An arginine on a strand of the copper chaperone PCu(A)C, the target here, meets the starting design in several ways: through its charge, through its long side chain and by hydrogen bonding to the binder's backbone. The binder is a helical miniprotein of 93 residues.

Target sequence: MTERSMMTTRRTLGIGLAALALTPGVAGAHEPRRGPNGGQKVDIGQNHGELVAQGGTLRLFLFDGADRPLPAAGASAQAVVLAGGRQATVALTPAGANVLAGSGDFTAARGMRAVVTLTLPNQRPVQARFTPMDQD

Starting binder sequence: MSLRERLRSIFEDFGYVNRGEEELVVAALAEAIAAGLSYEEVKRALMRALYALVMGGEEPESEEAEDRLVAKLWPPEFLEEFGRKLEEVVEEQ

In silico complex, binder last:
């Protein structure tokens, strides 16, 4: 039996990636929580964002670090939605006082993932990851 | 500065990986570097760690699929600058 060098390299990478996949660290001091609009609320940059997914529509509610509504005027975001084994890109634009919204080619369902890149006026882009249908 | 501290510092100018996620990526990279992997192999570990932040324990269908998803989700200025700094860390070990 051979095997030494290939097994060592592959096992090391696999172990590291498996540990990453099993770690609940993203829920630390800023754990995802149910937001006031029934969505998933997470940290995004210095602020909080709550993502509500329904049908083919996303709404991103913006809050500052003290959980006060943060104006959406002048902000934009883009979401990449992973649902049903497919990817959809959704542009999110101002749709209310503290809301960015948009629609795309997806259907909200358990297991969906969304990666949102938010750009506030005069700020660098910041990104957050959501599982909006898997809250609890 | 320790290896983990050096890796952590690479994230300071970026908003594309939040603080909790930084430690997950740093752990994967530090493990690869400590195992003596080449920069190219450590770069694969970076791509897989970023993929896992989105996909969890699900493995990509191929390295090409992994790269496509990561490139869609993280902008090239982040990936290029992180890669450059990571190469420096690997070469100094």
């Amino acid at each position: 039996m051979t095997e030494r060098s290939m097994m060592t390299t592959r096992r090391t990478l696999g172990i590291g990636l498996a540990a990453l996949a099993l770690t609940p660290g993203v829920a630390g001091a800023h754990e995802p929580r149910r937001g006031p609009n029934g969505g998933q609320k997470v940290d995004i940059g210095q602020n909080h964002g709550e993502l509500v997914a329904q049908g083919g529509t996303l709404r991103l509610f913006l809050f500052d670090g003290a959980d006060r509504p943060l104006p959406a005027a002048g902000a934009s975001a883009q979401a990449v939605v992973l649902a049903g084994g497919r990817q959809a890109t959704v542009a999110l634009t101002p749709a209310g006082a503290n809301v960015l919204a948009g629609s795309g080619d997806f259907t909200a369902a358990r297991g969906m993932r969304a990666v949102v890149t938010l750009t506030l006026p005069n700020q660098r882009p910041v990104q957050a990851r959501f599982t909006p249908m898997d809250q609890d | 500065m320790s290896l983990r501290e050096r890796l952590r510092s690479i994230f300071e100018d970026f908003g594309y990986v939040n603080r909790g996620e930084e430690e997950l990526v740093v752990a994967a990279l530090a493990e690869a570097i400590a195992a003596g992997l080449s920069y190219e192999e450590v770069k694969r570990a970076l791509m897989r760690a970023l993929y896992a932040l989105v996909m969890g324990g699900e493995e990509p269908e191929s390295e090409e699929a992994e790269d496509r998803l990561v490139a869609k989700l993280w902008p090239p200025e982040f990936l290029e600058e992180f890669g450059r700094k990571l190469e420096e860390v690997v070469e100094e070990q």

That arginine is target R129. Nearby strands present V80, L82 and V115 alongside the polar Q87, R113 and Q127. Every structure and binding outcome described here is a computational estimate, and none has been measured. Each variant is compared with the parent, the best design up to that point.

## Variant 1: K72M

Binder K72, in helix 4, lies against target V80 and Q87. With methionine in its place, predicted binding is essentially unchanged, and the parent stays. M72 touches the same residues, although the binder settles a little differently. This suggests that lysine contributes mainly through its hydrocarbon stem, which methionine can mimic.

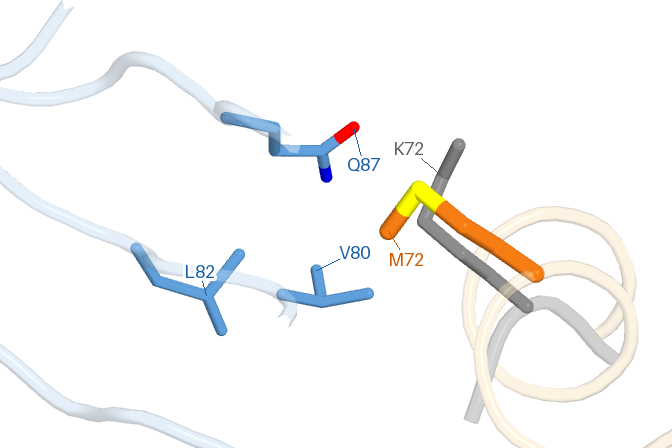
K72M is shown near target V80, L82 and Q87, with the old side chain gray, the new one orange and target residues blue. Each close-up shows one of several predicted models, with close polar atoms joined by dashes; the text goes by what most predictions agree on, which may be fewer bonds.

## Variant 2: D13E

In helix 1, binder D13 makes a backbone hydrogen bond to target R124. D13E is predicted to weaken binding and is dropped. The complex can no longer be modelled reliably. The charge is the same, so the extra length may disturb the local backbone, but the contacts do not establish this.

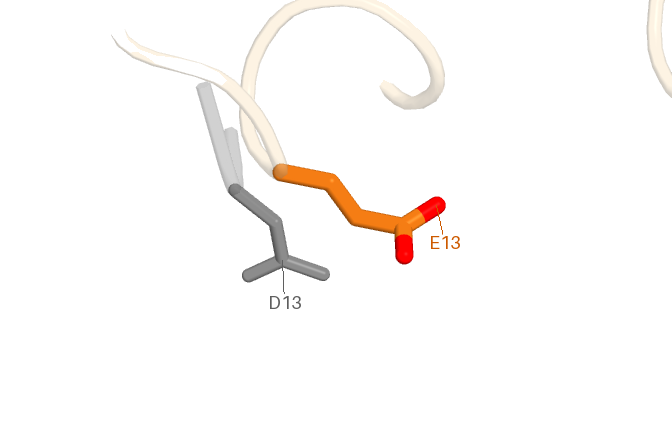
D13E is shown with no target residue close enough to draw.

## Variant 3: A28S

Binder A28 sits in helix 2 without a lasting contact to the target. The serine variant performs on a par with the parent in silico and is not adopted. S28 finds no partner either. The hydrogen bond from binder W74 to target Q127 disappears, at no evident net cost.

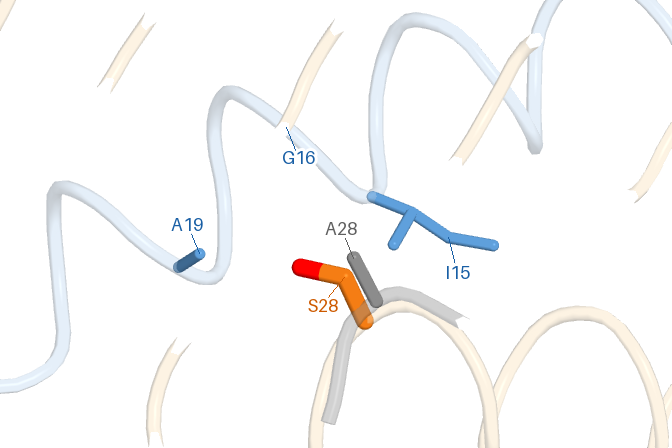
A28S is shown with target I15, G16 and A19.

## Variant 4: A49V+A52R+L53F

These edits all enlarge residues in binder helix 3, where A49 grazes target L20, A52 has no regular partner and L53 brushes target R129. The combination underperforms badly in silico and is discarded. No dependable binding mode emerges. Crowding along the helix is plausible, though no single edit can be blamed.

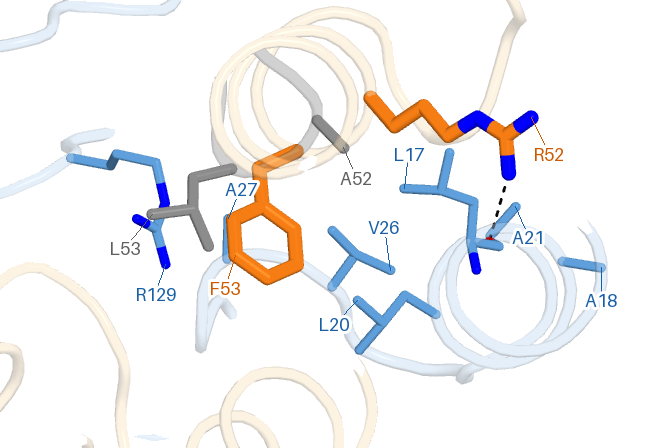
L53F and A52R are shown with target residues including L17, L20, V26 and R129.

## Variant 5: E21R

Binder E21, in helix 2, rests against target R129 and forms a salt bridge with it. Arginine here is predicted to weaken binding greatly, so glutamate stays. The binder's placement becomes uncertain. The likely cause is that an attractive charge pair has been replaced by positive groups facing each other.

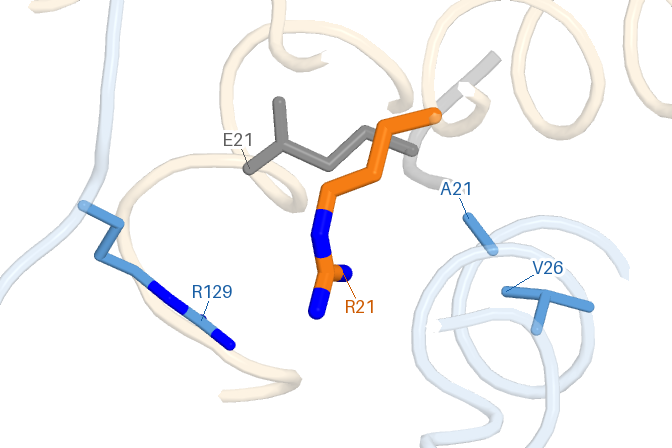
E21R is shown with target A21, V26 and R129.

## Variant 6: R48D

Binder R48, in helix 3, makes only glancing contact with target L17. R48D underperforms the parent in silico and is set aside. D48 loses that contact and the binder repositions. So light a touch hardly explains the result, and the charge reversal or aspartate's poor fit to helices may matter more.

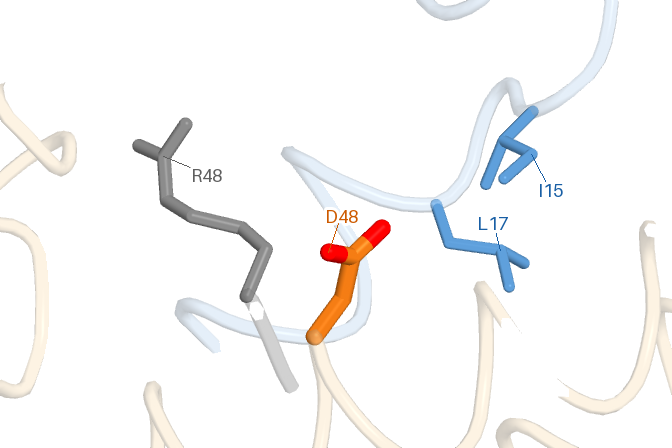
R48D is shown with target I15 and L17.

## Variant 7: L37V

L37 lies in a binder loop and has no persistent target contact. Shortening it to valine is predicted to weaken binding, and leucine is retained.

V37 also stays clear of the target, but the complex rearranges. Binder A49 gains contact with target L17, while binder G15 loses its backbone hydrogen bond to target Q127 and binder Y16 loses its hold on target P125 and R129. Those distant losses probably outweigh the gain.

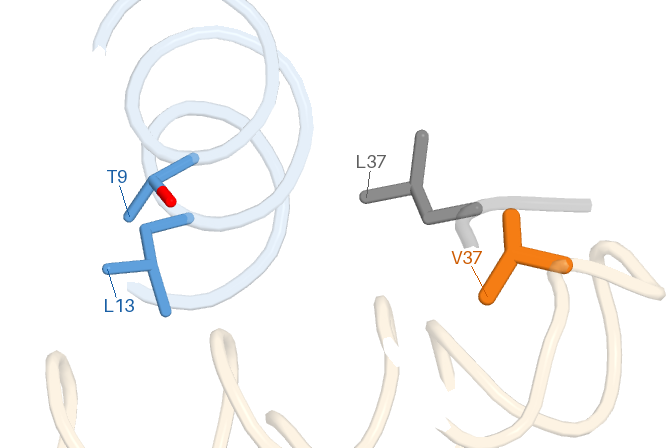
L37V is shown with target T9 and L13.

## Variant 8: V54Q

Binder V54, in helix 3, nestles against target V115 and R129 and makes a backbone hydrogen bond to target R113. Glutamine is predicted to weaken binding sharply and is rejected. The model yields no trustworthy arrangement. A longer, polar side chain probably fits poorly where compact valine meets a nonpolar surface.

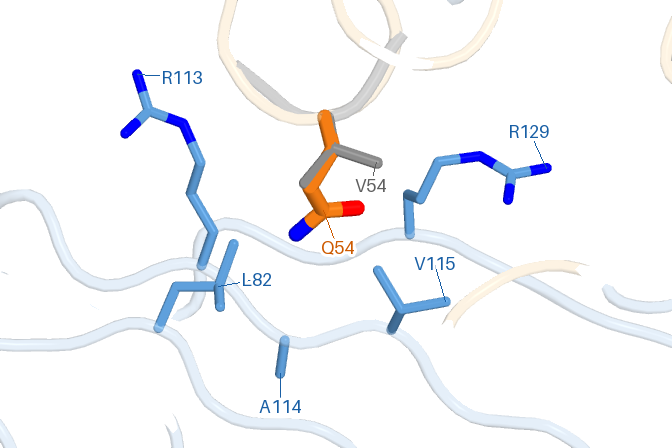
V54Q is laid onto the parent's pose, with target L82, R113, A114, V115 and R129.

## Variant 9: L37F+E41T+V54Y

Neither binder L37 in its loop nor E41 in helix 3 holds a steady contact, whereas V54 engages target R113, V115 and R129. This variant underperforms in silico, leaving the parent in place. Its docking is unresolved. Tyrosine may be too large for valine's space, but the accompanying edits prevent a firm assignment.

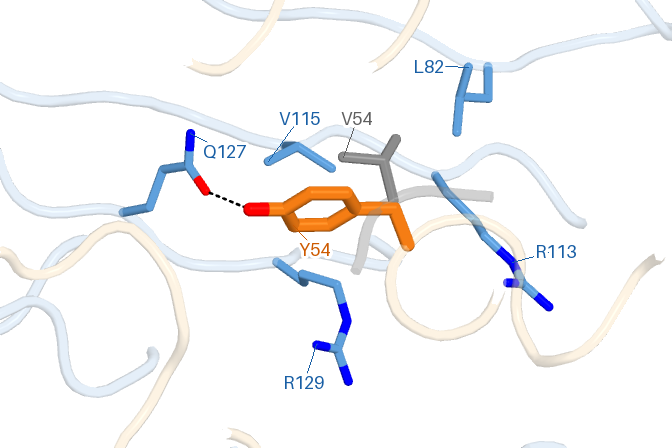
V54Y is shown with target L82, R113, V115, Q127 and R129.

## Variant 10: E21Q

This edit keeps roughly the shape of binder E21, the salt-bridge partner of target R129, while removing its charge. Predicted binding weakens greatly, and the edit is dropped. Again the complex cannot be placed with confidence. Since even a neutral look-alike fares poorly, the negative charge itself appears important.

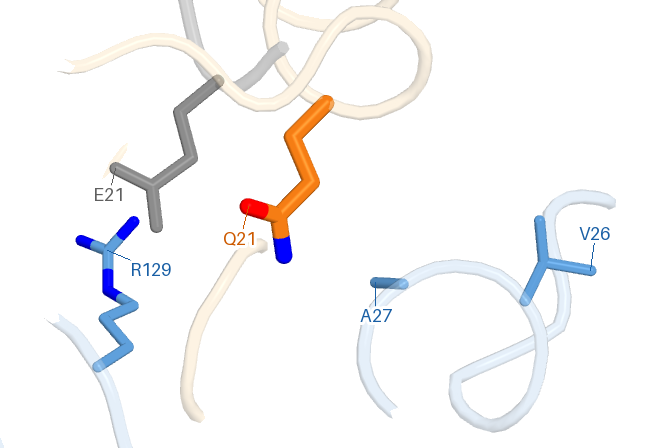
E21Q is shown with target V26, A27 and R129.

## Variant 11: L46F

Binder L46 belongs to helix 3 and has no sustained contact with the target. L46F outperforms the parent by a wide margin in silico and becomes the new parent.

F46 does not engage the target either. Instead, the binder adjusts its position: its E12 gains a backbone hydrogen bond to target R124, and its N18 bonds to the backbone of target D43. The larger ring may alter packing among the binder's helices and so present the binding face more favorably.

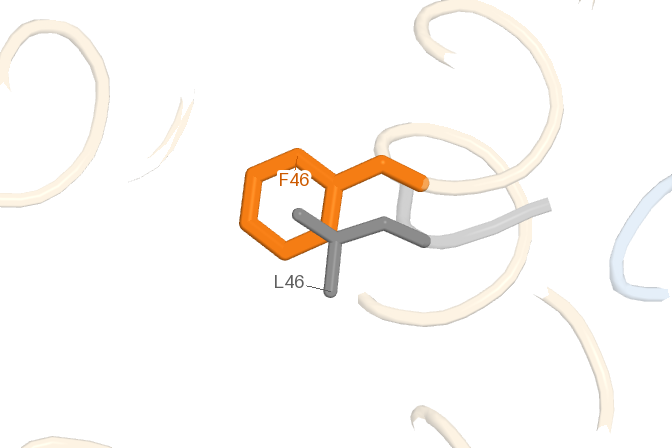
L46F is shown with no target residue near enough to appear.

## Variant 12: V54F

Phenylalanine replaces binder V54, the residue seated against target V115 and R129 and backbone-bonded to target R113. The edit is predicted to weaken binding severely and is not kept. No reliable complex is obtained. Phenylalanine is nonpolar, so the feature it shares with glutamine and tyrosine, a size greater than valine's, is the likeliest problem.

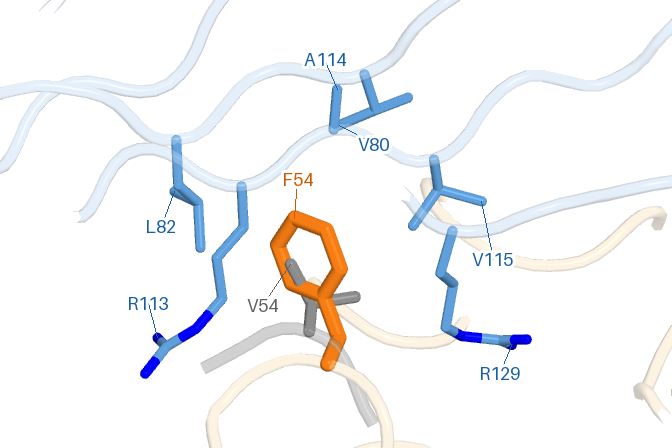
V54F is shown with target V80, L82, R113, A114, V115 and R129.

## Variant 13: K72R

In the current parent, binder K72 leans on target Q87. K72R is predicted to strengthen binding and is carried forward. R72 lies against target V80 and hydrogen bonds to target Q87 and T89. Like lysine and methionine, arginine offers a nonpolar stem, but its broad guanidinium tip can bridge neighboring polar groups, which probably supplies the gain.

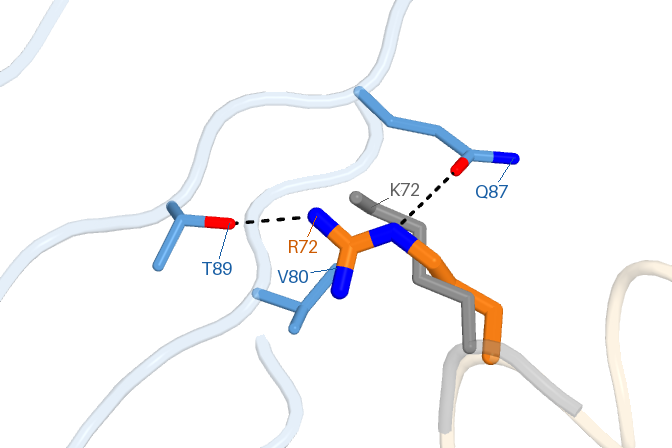
K72R is shown with target V80, Q87 and T89.

## Variant 14: A28V+P76R+K85R

Binder A28 in helix 2 and P76 and K85 in helix 5 all lack consistent target contacts. Together the edits outperform the parent in silico, and all three enter the new parent. V28 just reaches target L20, while neither arginine finds a partner. These contacts explain little, and the benefit belongs to the set as a whole.

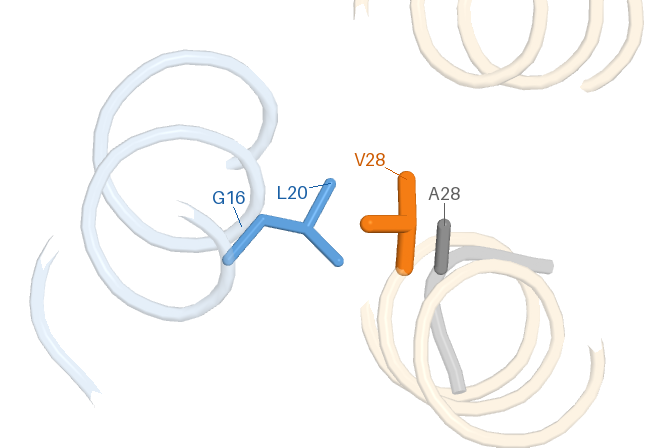
A28V is shown with target G16 and L20.

## Variant 15: Y16W

Binder loop residue Y16 rests on target P125 and Q127 and makes a backbone hydrogen bond to target R129. Tryptophan underperforms by a large margin in silico, so tyrosine remains.

W16 preserves those interactions and adds target T117, while binder L24 picks up target A27. The contacts therefore do not account for the loss. The larger ring might strain the loop, a reminder that touching more of the target need not improve a design.

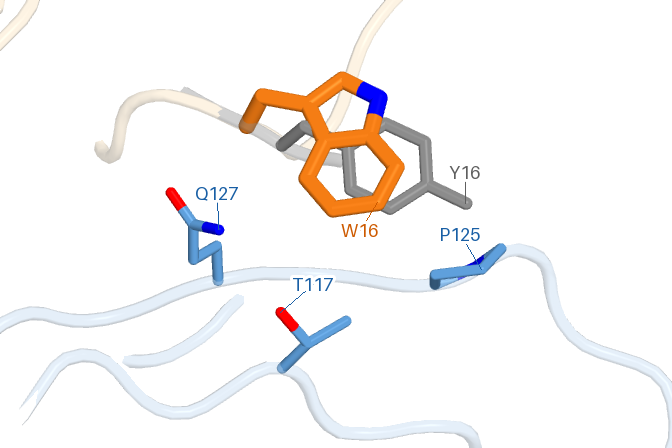
Y16W is shown with target T117, P125 and Q127.

## Variant 16: L24Y

Binder L24, in helix 2, now sits against target L20 and V26. L24Y leaves predicted binding about level, and the parent stands. The binder moves, and Y24 contacts target A21 instead. One nonpolar contact patch seems to have been traded for another of similar value.

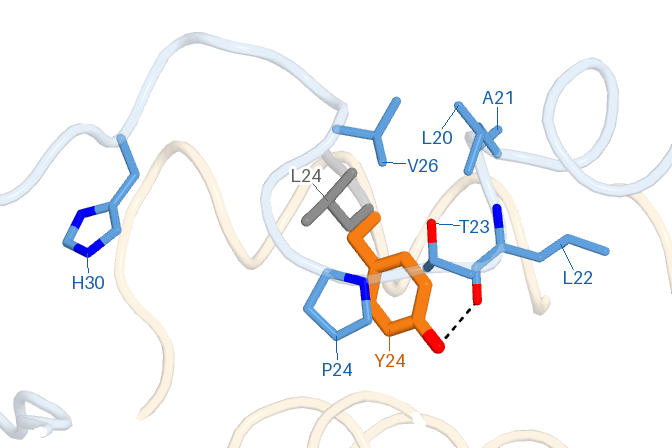
L24Y is shown with target residues including L20, A21, V26 and H30.

## Variant 17: L69E

Binder L69, in helix 4, makes a hydrophobic contact with target L82. Glutamate is predicted to weaken binding markedly and is discarded.

E69 disengages and the binder reorients. Its R72 settles against target Q87, but its E12 loses the bond to target R124, its E21 no longer lies along target R129, and its M55 leaves target R113. A carboxylate is a poor partner for leucine, and losing this contact seems to unsettle the wider interface.

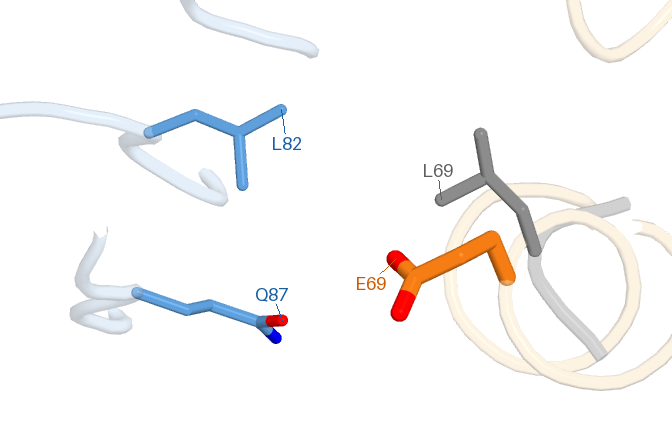
L69E is shown with target L82 and Q87.

## Variant 18: L24Y+L53Y+E58W

Binder L24 contacts target L20 and V26, binder L53 skims target R129, and binder loop residue E58 forms a salt bridge with target R113. The variant falls far short of the parent in silico and is dropped. Its binding geometry is uncertain. L24Y alone was tolerated, so suspicion falls on added bulk at 53, the loss of E58's charge, or the combination.

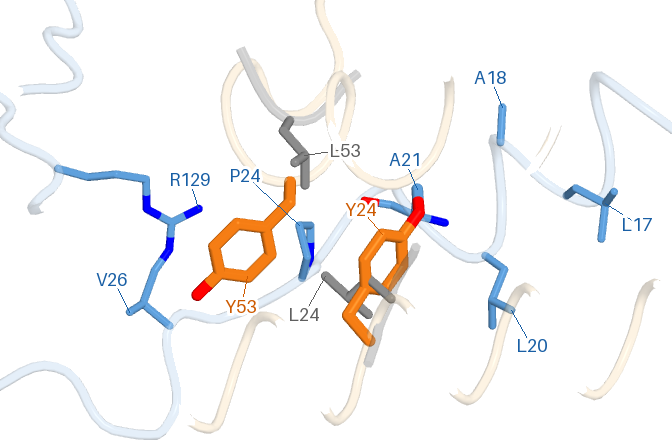
L24Y and L53Y are shown with target residues including L20, A21, V26 and R129.

## Variant 19: E12K+E21L+L53W

Binder E12 has a backbone hydrogen bond to target R124, while binder E21 pairs with target R129 and binder L53 lightly touches it. These edits are predicted to weaken binding greatly and are not retained.

In the rearranged complex, K12 only grazes target R124 and L21 only grazes target Q127. W53 presses against target V115 and R129, with a backbone hydrogen bond to the latter, and binder R72 gains contact with target Q87. However, binder G15 and Y16 lose their backbone bonds, and binder V54 slips off target R129. Losing the salt bridge fits the earlier results at position 21, although the edits cannot be separated here.

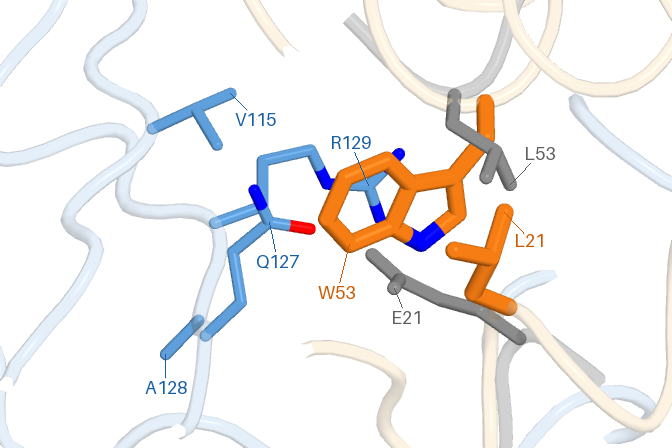
L53W and E21L are shown with target V115, Q127, A128 and R129.

## The resulting design

The best design comes from variant 14 and carries A28V+L46F+K72R+P76R+K85R. It far outperforms the starting design in silico, and its interface is modelled with confidence.

Final binder sequence: MSLRERLRSIFEDFGYVNRGEEELVVAVLAEAIAAGLSYEEVKRAFMRALYALVMGGEEPESEEAEDRLVARLWPREFLEEFGRRLEEVVEEQ

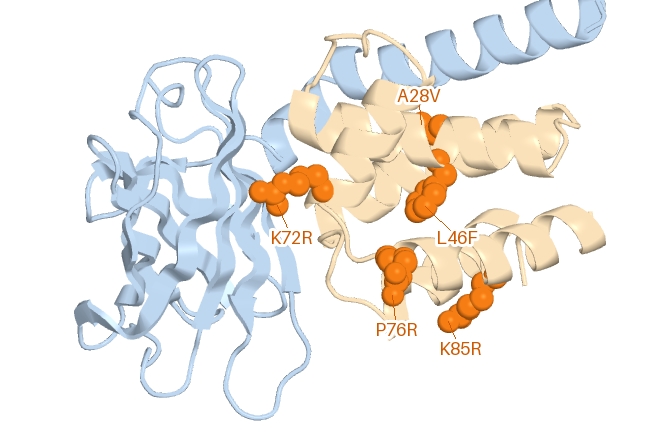
The final complex is shown with the target pale blue, the binder pale orange and side chains that differ from the start as orange spheres.

## What this target wants

Around target R129, the predictions favor a negative charge at binder position 21, a compact valine at 54 and tyrosine at 16. Binder G15 and Y16 hold target Q127 and R129 through backbone hydrogen bonds, so that loop's shape is worth preserving, as is aspartate at binder 13 beside target R124. Binder E58 supplies a salt bridge to target R113, though its value is not tested alone.

On the neighboring strands, the predictions favor a hydrophobic residue at binder 69 against target L82, and arginine at binder 72 to reach target Q87 and T89. Binder L73 and W74, never edited, complete the contacts with target V80, V115 and Q127. Away from direct contact, phenylalanine at binder 46 gives the largest predicted gain.

The changes to avoid, by these predictions, are removing the charge at binder 21, enlarging 54 or 16, placing an acid at 69 or 48, and trimming 37 to valine. Every combination with an aromatic residue at binder 53 also underperforms in silico, although that position is never changed alone.